Interviewer: How does a nanobody grip a helical surface where greasy side chains lie among charged ones? The target is the CRISPR-associated endoribonuclease Cas2 from Pyrodictiaceae.

Target sequence: MIVIVAYDISDDYKRDRAAKLLLSMGFQRIQRSLYAARGGREKARQVAAALKRIIDPVTDRVDIILVHDHTWETRIVIGEGANIPGAKPKPGVTLA

Starting nanobody: EVQLVESGGGLVQAGGSLRLSCVASGIDGDLYFTAWYRQPPGNERDWVATIIDGDNFLADSVKGRFTVSRDNAKNTLYLQMNSLEPEDTATYYCWDADSNIWGQGTLVTVSS

Co-folded model of the target and the binder:
């Protein structure tokens, strides 16, 4: 299973802390506000509890989605994302 | 200015234990968003563990065997590794998200 986290956080400080929390929990940055990690329901619940401590429940939103490994591995990706901070190329992808 | 130094690695028999330390220097705050990663020989770095607000978050492969703790007074992150297996052989790194700095790593070798 893959845990996908997407967020919309208004406050710059809280947004930065959410990113750092996800990275410290082994998430990979896919886009500026889209993160993914290997894990199941327990990891999803742990992440939800941790992010709940950071966000403003009135103005902010977090969606946490679980998908099967194959669904994630076969996703359609358009563009290189060169301006996404800390994003890494997909393992095993030939760029040429 | 910020530096992270891991220590406590070594050679250990399967079933044994080690305790790793990650000491931060030059940091202006705490190690709040700091995690343990490991890189097995010939492989990519994998997330191992973090501690947030006293709660451990662990990769499935180390659950029940590893524990992470923090001593904020010493700016030190610890990884207690028990019931070590040959598959745990890797260079272990600590990483600080705030500074985006990695330590130099400490090698753990688990013999069968």
């Amino acid at each position: 299973m893959i845990v996908i986290v997407a967020y919309d956080i208004s406050d710059d400080y809280k947004r930065d802390r959410a990113a750092k929390l996800l990275l410290s929990m082994g998430f990979q940055r896919i886009q500026r506000s889209l993160y993914a990690a290997r894990g199941g329901r327990e990891k999803a619940r742990q992440v939800a509890a941790a992010l709940k401590r950071i966000i403003d429940p009135v103005t902010d939103r977090v969606d946490i989605i679980l998908v099967h490994d194959h669904t994630w591995e076969t996703r359609i990706v358009i563009g290189e994302g060169a301006n996404i901070p800390g994003a890494k190329p997909k393992p095993g992808v030939t760029l040429a | 200015e910020v530096q992270l130094v891991e220590s406590g690695g070594g050679l250990v028999q399967a079933g044994g234990s080690l305790r790793l330390s990650c000491v931060a220097s030059g940091i202006d705050g705490d190690l709040y968003f700091t995690a343990w990663y490991r890189q097995p020989p010939g492989n990519e770095r994998d997330w191992v563990a973090t501690i947030i607000d006293g709660d451990n978050f662990l990769a499935d492969s180390v659950k029940g065997r590893f524990t992470v703790s923090r001593d904020n007074a010493k700016n030190t992150l610890y990884l207690q590794m028990n019931s070590l297996e040959p598959e745990d052989t890797a260079t272990y790194y600590c990483w600080d998200a705030d500074s985006n700095i990695w330590g130099q790593g400490t090698l753990v070798t688990v013999s069968s």

Designer: It has to cover the nonpolar patches without stranding charges. The target offers L21, L23 and M25 around a polar S24, flanked by basic R17, K20 and R53. Numbering is sequential along each chain, with no antibody scheme. Every structure and binding effect here is a prediction, and none is measured.

Interviewer: What does D30S/F33I do in the binder's CDR1?

Designer: Predicted binding is about unchanged. Position 30 has no steady contact either way. Isoleucine keeps the phenylalanine's contacts with target K20 and L21 but loses R17. The starting design stays.

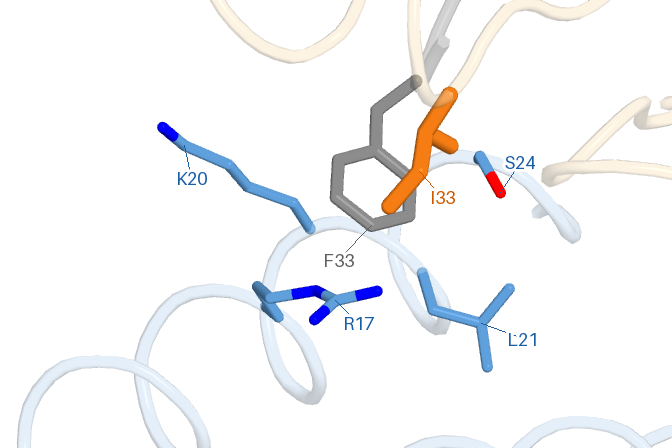
F33I beside target R17, K20, L21 and S24, with the old side chain gray, the new one orange and the target blue. These views use one predicted model apiece and draw its polar contacts as dashes; the discussion ignores those that don't recur across predictions.

Interviewer: And F33I/D55A, which reaches into CDR2?

Designer: That variant is predicted to bind more tightly, and becomes the best design so far. I33 again touches target K20 and L21. Position 55 trades a salt bridge to target R53 for nonpolar contact with it. Binder T50 gains a hydrogen bond to target S24, and binder I52 reaches target I54. Neither mutation is tested alone, so they share the credit.

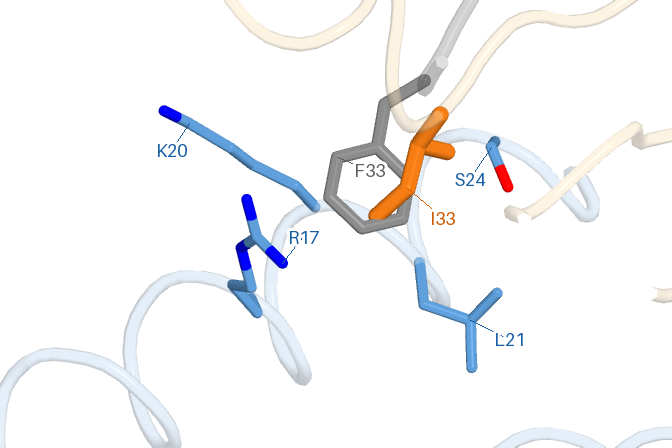
F33I with target R17, K20, L21 and S24.

Interviewer: What about I52L, also in CDR2?

Designer: It is predicted to bind more tightly, and is carried forward. The side chain shifts from target L21 and I54 to A50 and R53. Leucine branches farther from the backbone, which may fit that helix better.

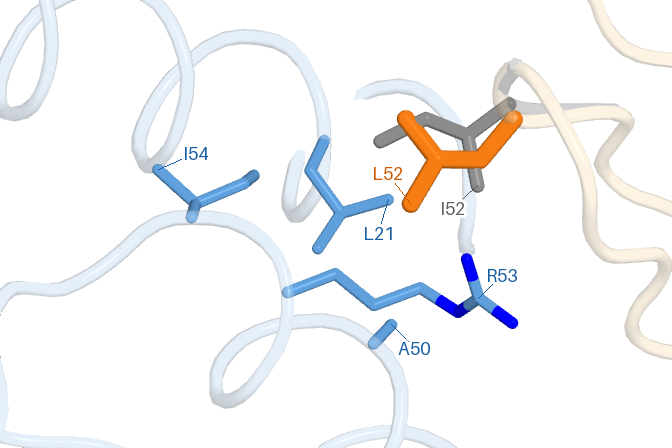
I52L among target L21, A50, R53 and I54.

Interviewer: How does T50V fare, nearby in CDR2?

Designer: It is predicted to bind far more weakly. Threonine hydrogen-bonds to target S24, backbone included. Valine is similar in shape and lies against S24 and M25, but has no hydroxyl. Binder W47 also loses its bond to the S24 backbone, though binder Y37 gains one. The hydroxyl probably anchors this polar spot.

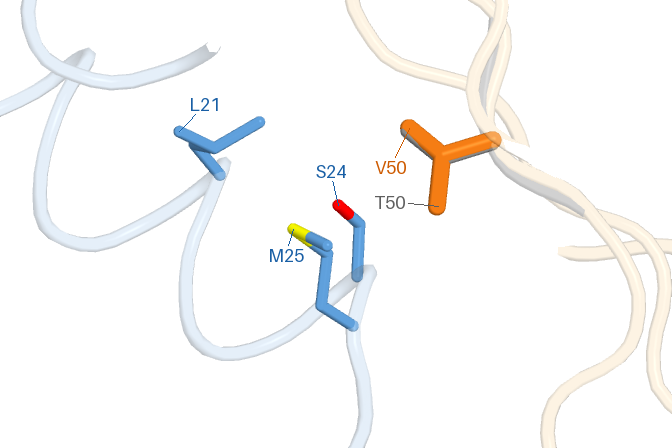
T50V near target L21, S24 and M25, with the old binder laid onto the new pose.

Interviewer: What happens with Y32E/I33D in CDR1?

Designer: Much weaker binding is predicted, with no reliable placement on the target. Binder Y32 had hydrogen-bonded to target R17, and I33 had covered K20 and L21. A charge against that leucine may be costly, but the mutations aren't separated.

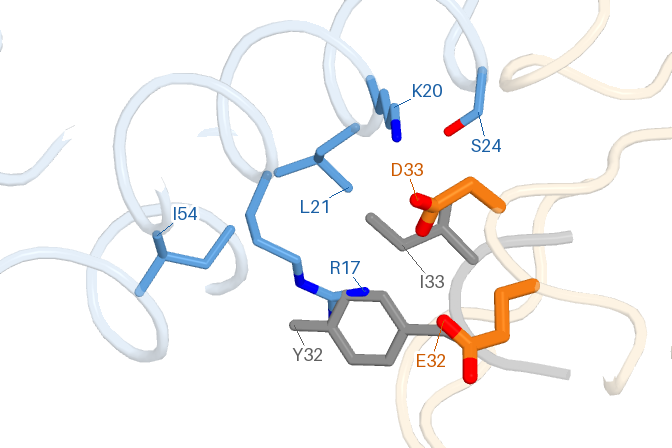
Y32E/I33D with target R17, K20, L21, S24 and I54.

Interviewer: And F57Y in CDR2?

Designer: Predicted binding stays about level, so phenylalanine remains. Either ring rests against target M25, Q46 and A50. Tyrosine loses A49, and its hydroxyl finds no evident partner.

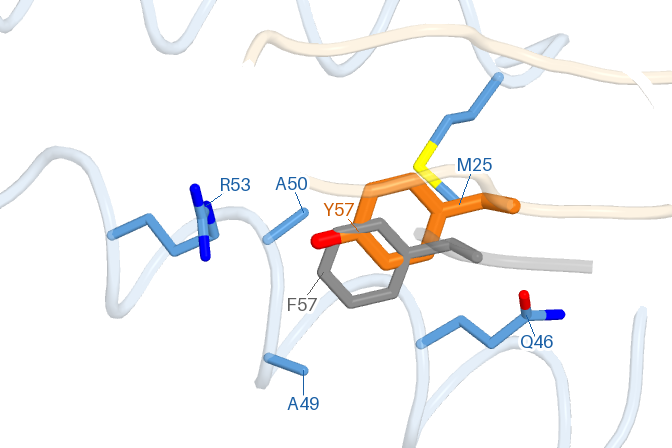
F57Y with target M25, Q46, A49, A50 and R53.

Interviewer: What does I33L do?

Designer: It is predicted to bind much more weakly. Leucine keeps target K20 and L21 and even adds S24, so the contacts don't explain the drop. The site may be sensitive to side-chain shape.

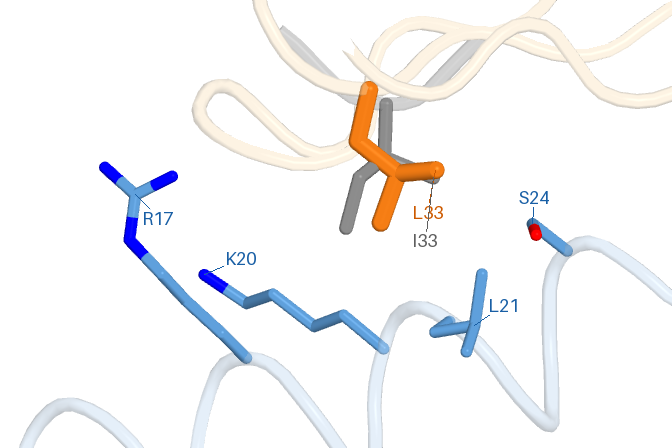
I33L with target R17, K20, L21 and S24.

Interviewer: How about I33T/A35V/F57Y?

Designer: This variant is predicted to bind far more weakly, and its position is uncertain. F57Y alone is neutral, so suspicion falls on CDR1. Threonine adds polarity where I33 met target L21, and valine could crowd target S24, which A35 already touched.

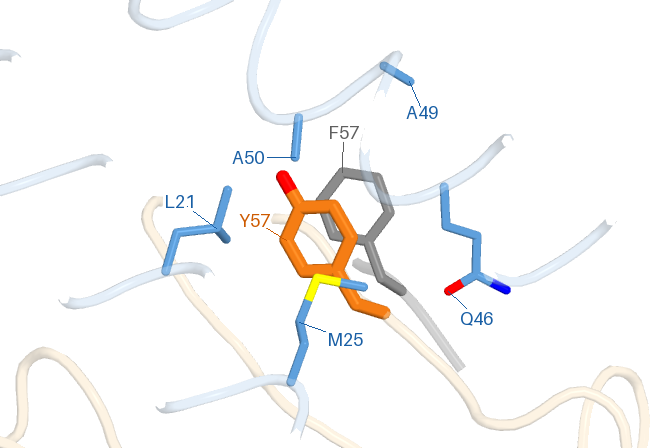
F57Y with target L21, M25, Q46, A49 and A50.

Interviewer: And F57Q with A97V/D98W in CDR3?

Designer: The prediction is much weaker binding, without a trustworthy docked structure. The variant removes the ring from target M25 and A50, enlarges the alanine touching target K20, and gives up D98's salt bridge to that lysine. Any of these could contribute.

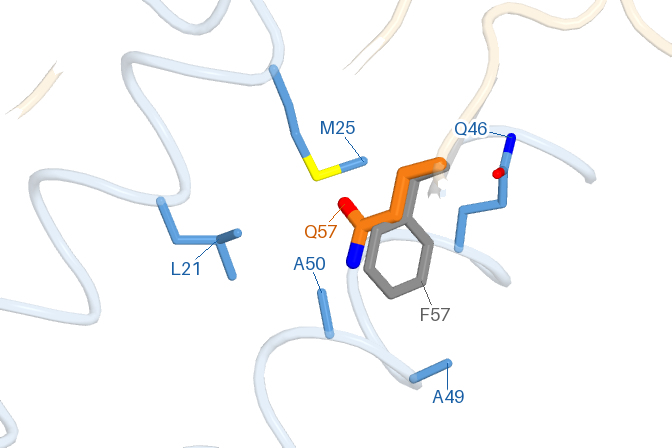
F57Q near target M25, Q46, A49 and A50, with the variant laid onto the earlier design's pose.

Interviewer: What about I33V/L52V?

Designer: It is predicted to bind about as tightly, and is not kept. Binder V33 holds target K20 and L21 and adds S24, while V52 leaves A50 and R53 for L21. Valine branches close to the backbone like isoleucine, which may be what position 33 prefers.

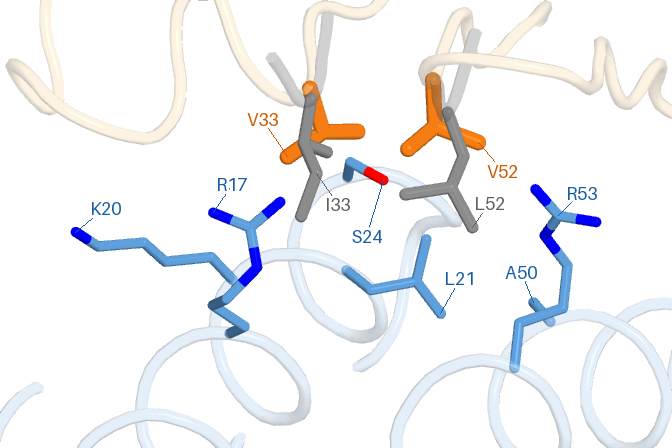
I33V/L52V with target K20, L21, S24, A50 and R53.

Interviewer: What comes of Y32Q/A35Y?

Designer: It is predicted to bind far more weakly, with no dependable binding geometry. Glutamine replaces the ring against target R17, and tyrosine must fit where alanine met target S24. Crowding is plausible, though position 35 is never changed alone.

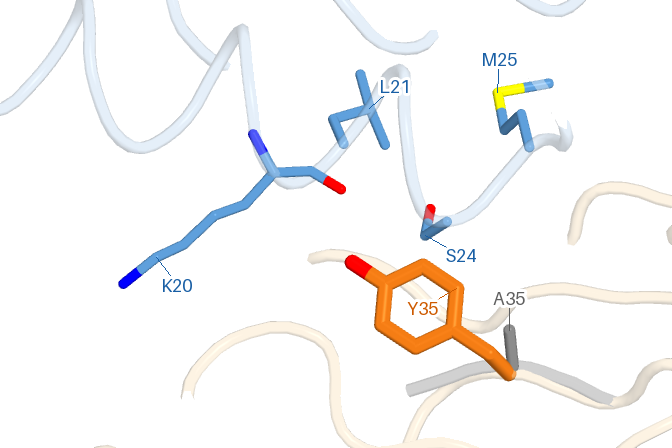
A35Y near target K20, L21, S24 and M25, with the variant laid onto the earlier design's pose.

Interviewer: And G54F/F57D/L58R in CDR2?

Designer: Far weaker binding is predicted, and the complex cannot be placed with confidence. Binder G54 only grazed target R53, and L58 bonded to target Q46 through its backbone. Swapping F57's ring for a charge beside target M25 and A50 looks unfavorable, but blame can't be assigned.

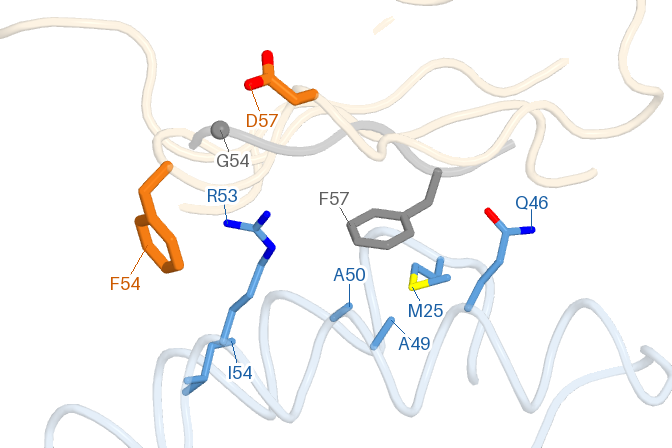
G54F/F57D near target M25, Q46, A50 and R53, with the variant laid onto the earlier design's pose.

Interviewer: How does Y32F/D98S compare?

Designer: It is predicted to bind more weakly. Phenylalanine touches target R17 and K20 but lacks tyrosine's hydrogen bond to R17. Serine hardly reaches K20, where aspartate made a salt bridge. A new bridge from binder D53 to R17 apparently doesn't compensate.

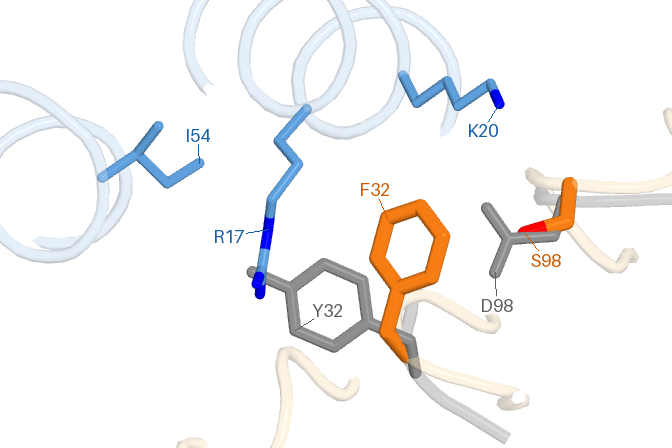
Y32F/D98S with target R17, K20 and I54.

Interviewer: And Y32D alone?

Designer: It is predicted to bind more tightly, making it the best design so far. A salt bridge to target R17 replaces the tyrosine's hydrogen bond and ring contact. Binder D53 bridges to R17 too, and binder I33 now touches it. Charge pairing seems to suit this arginine, although the earlier Y32E/I33D shows that adding acids nearby is no guarantee.

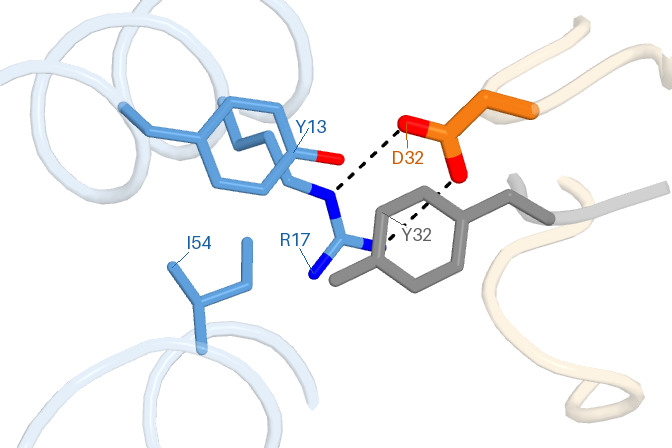
Y32D with target Y13, R17 and I54.

Interviewer: What does F57E do?

Designer: Weaker binding is predicted. Glutamate touches target M25 and Q46, but loses the ring's contacts with A49 and A50 and forms no salt bridge. This patch probably prefers a broad, uncharged side chain.

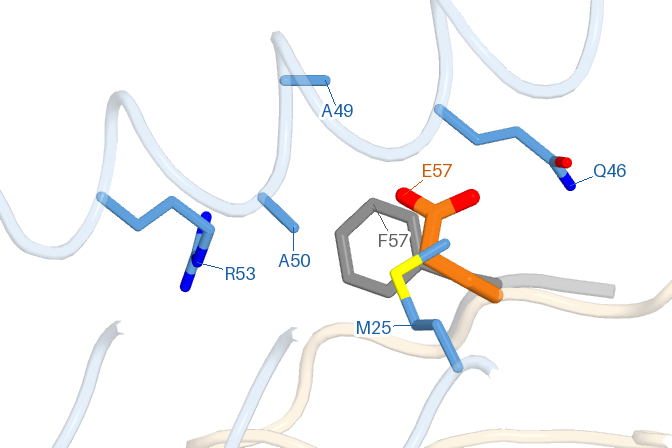
F57E with target M25, Q46, A49, A50 and R53.

Interviewer: And G54D/N56H/F57Y?

Designer: That combination is predicted to bind more tightly, and is kept. Binder D54 makes a salt bridge to target R53, where glycine had no steady contact. H56 just brushes target Q46, while Y57 gains target M25 and loses A49. The bridge is a plausible cause, given F57Y's earlier neutrality, but no variant isolates it.

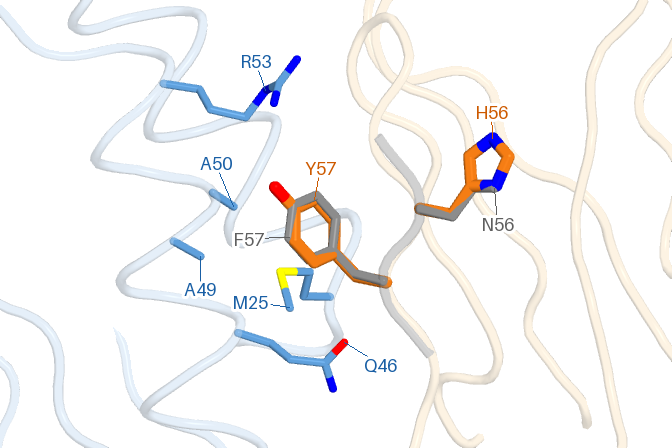
N56H/F57Y with target M25, Q46, A49, A50 and R53.

Interviewer: What about I33E?

Designer: It is predicted to bind far more weakly. Glutamate forms a salt bridge with target R17 and a hydrogen bond to the L21 backbone, but loses isoleucine's nonpolar contact with K20 and L21. Binder D32 also loses its bridge to R17, so the new acid seems merely to displace another.

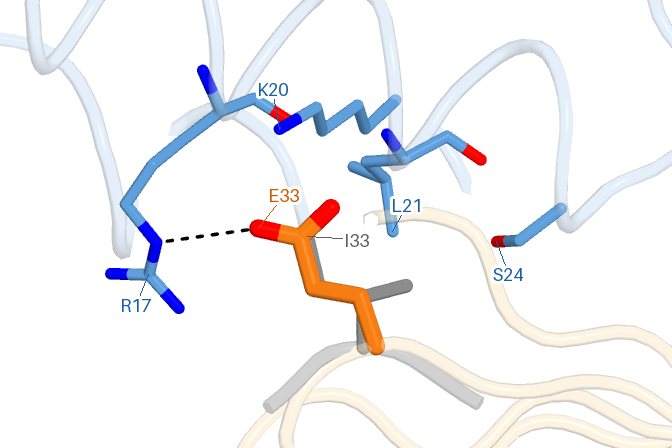
I33E with target R17, K20, L21 and S24.

Interviewer: Which design is best overall?

Designer: The one carrying Y32D/F33I/I52L/G54D/D55A/N56H/F57Y. It is predicted to bind far more tightly than the start, with a confidently modelled interface.

Final sequence: EVQLVESGGGLVQAGGSLRLSCVASGIDGDLDITAWYRQPPGNERDWVATILDDAHYLADSVKGRFTVSRDNAKNTLYLQMNSLEPEDTATYYCWDADSNIWGQGTLVTVSS

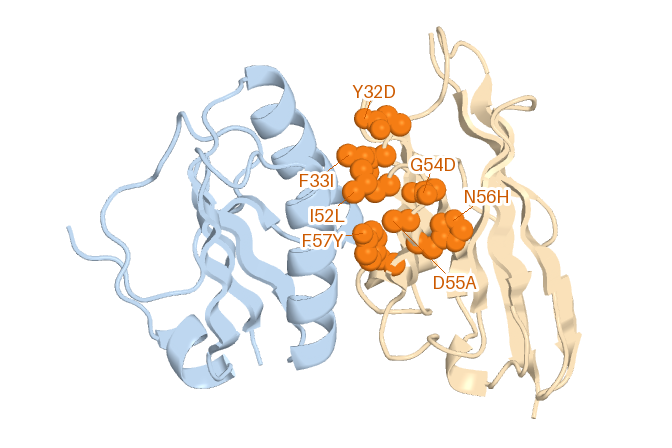
The final complex, with the target pale blue, the binder pale orange and side chains that differ from the start as orange spheres.

Interviewer: So what does this target want from a binder?

Designer: The predictions favor acids facing its basic residues: binder D32 and D53 at target R17, D54 at R53, and D98 at K20. Between them, they favor nonpolar cover: isoleucine or perhaps valine at binder 33 over target L21, leucine at 52 against target A50 and R53, and an aromatic ring at 57 over target M25 and A50.

Around target S24, they favor the hydroxyl of binder T50 and probably a small residue at 35. Binder Y37, W47 and W95 also line this region, but are never varied. The predictions argue against acids at binder 33 or 57, leucine at 33, and losing the hydroxyl at 50.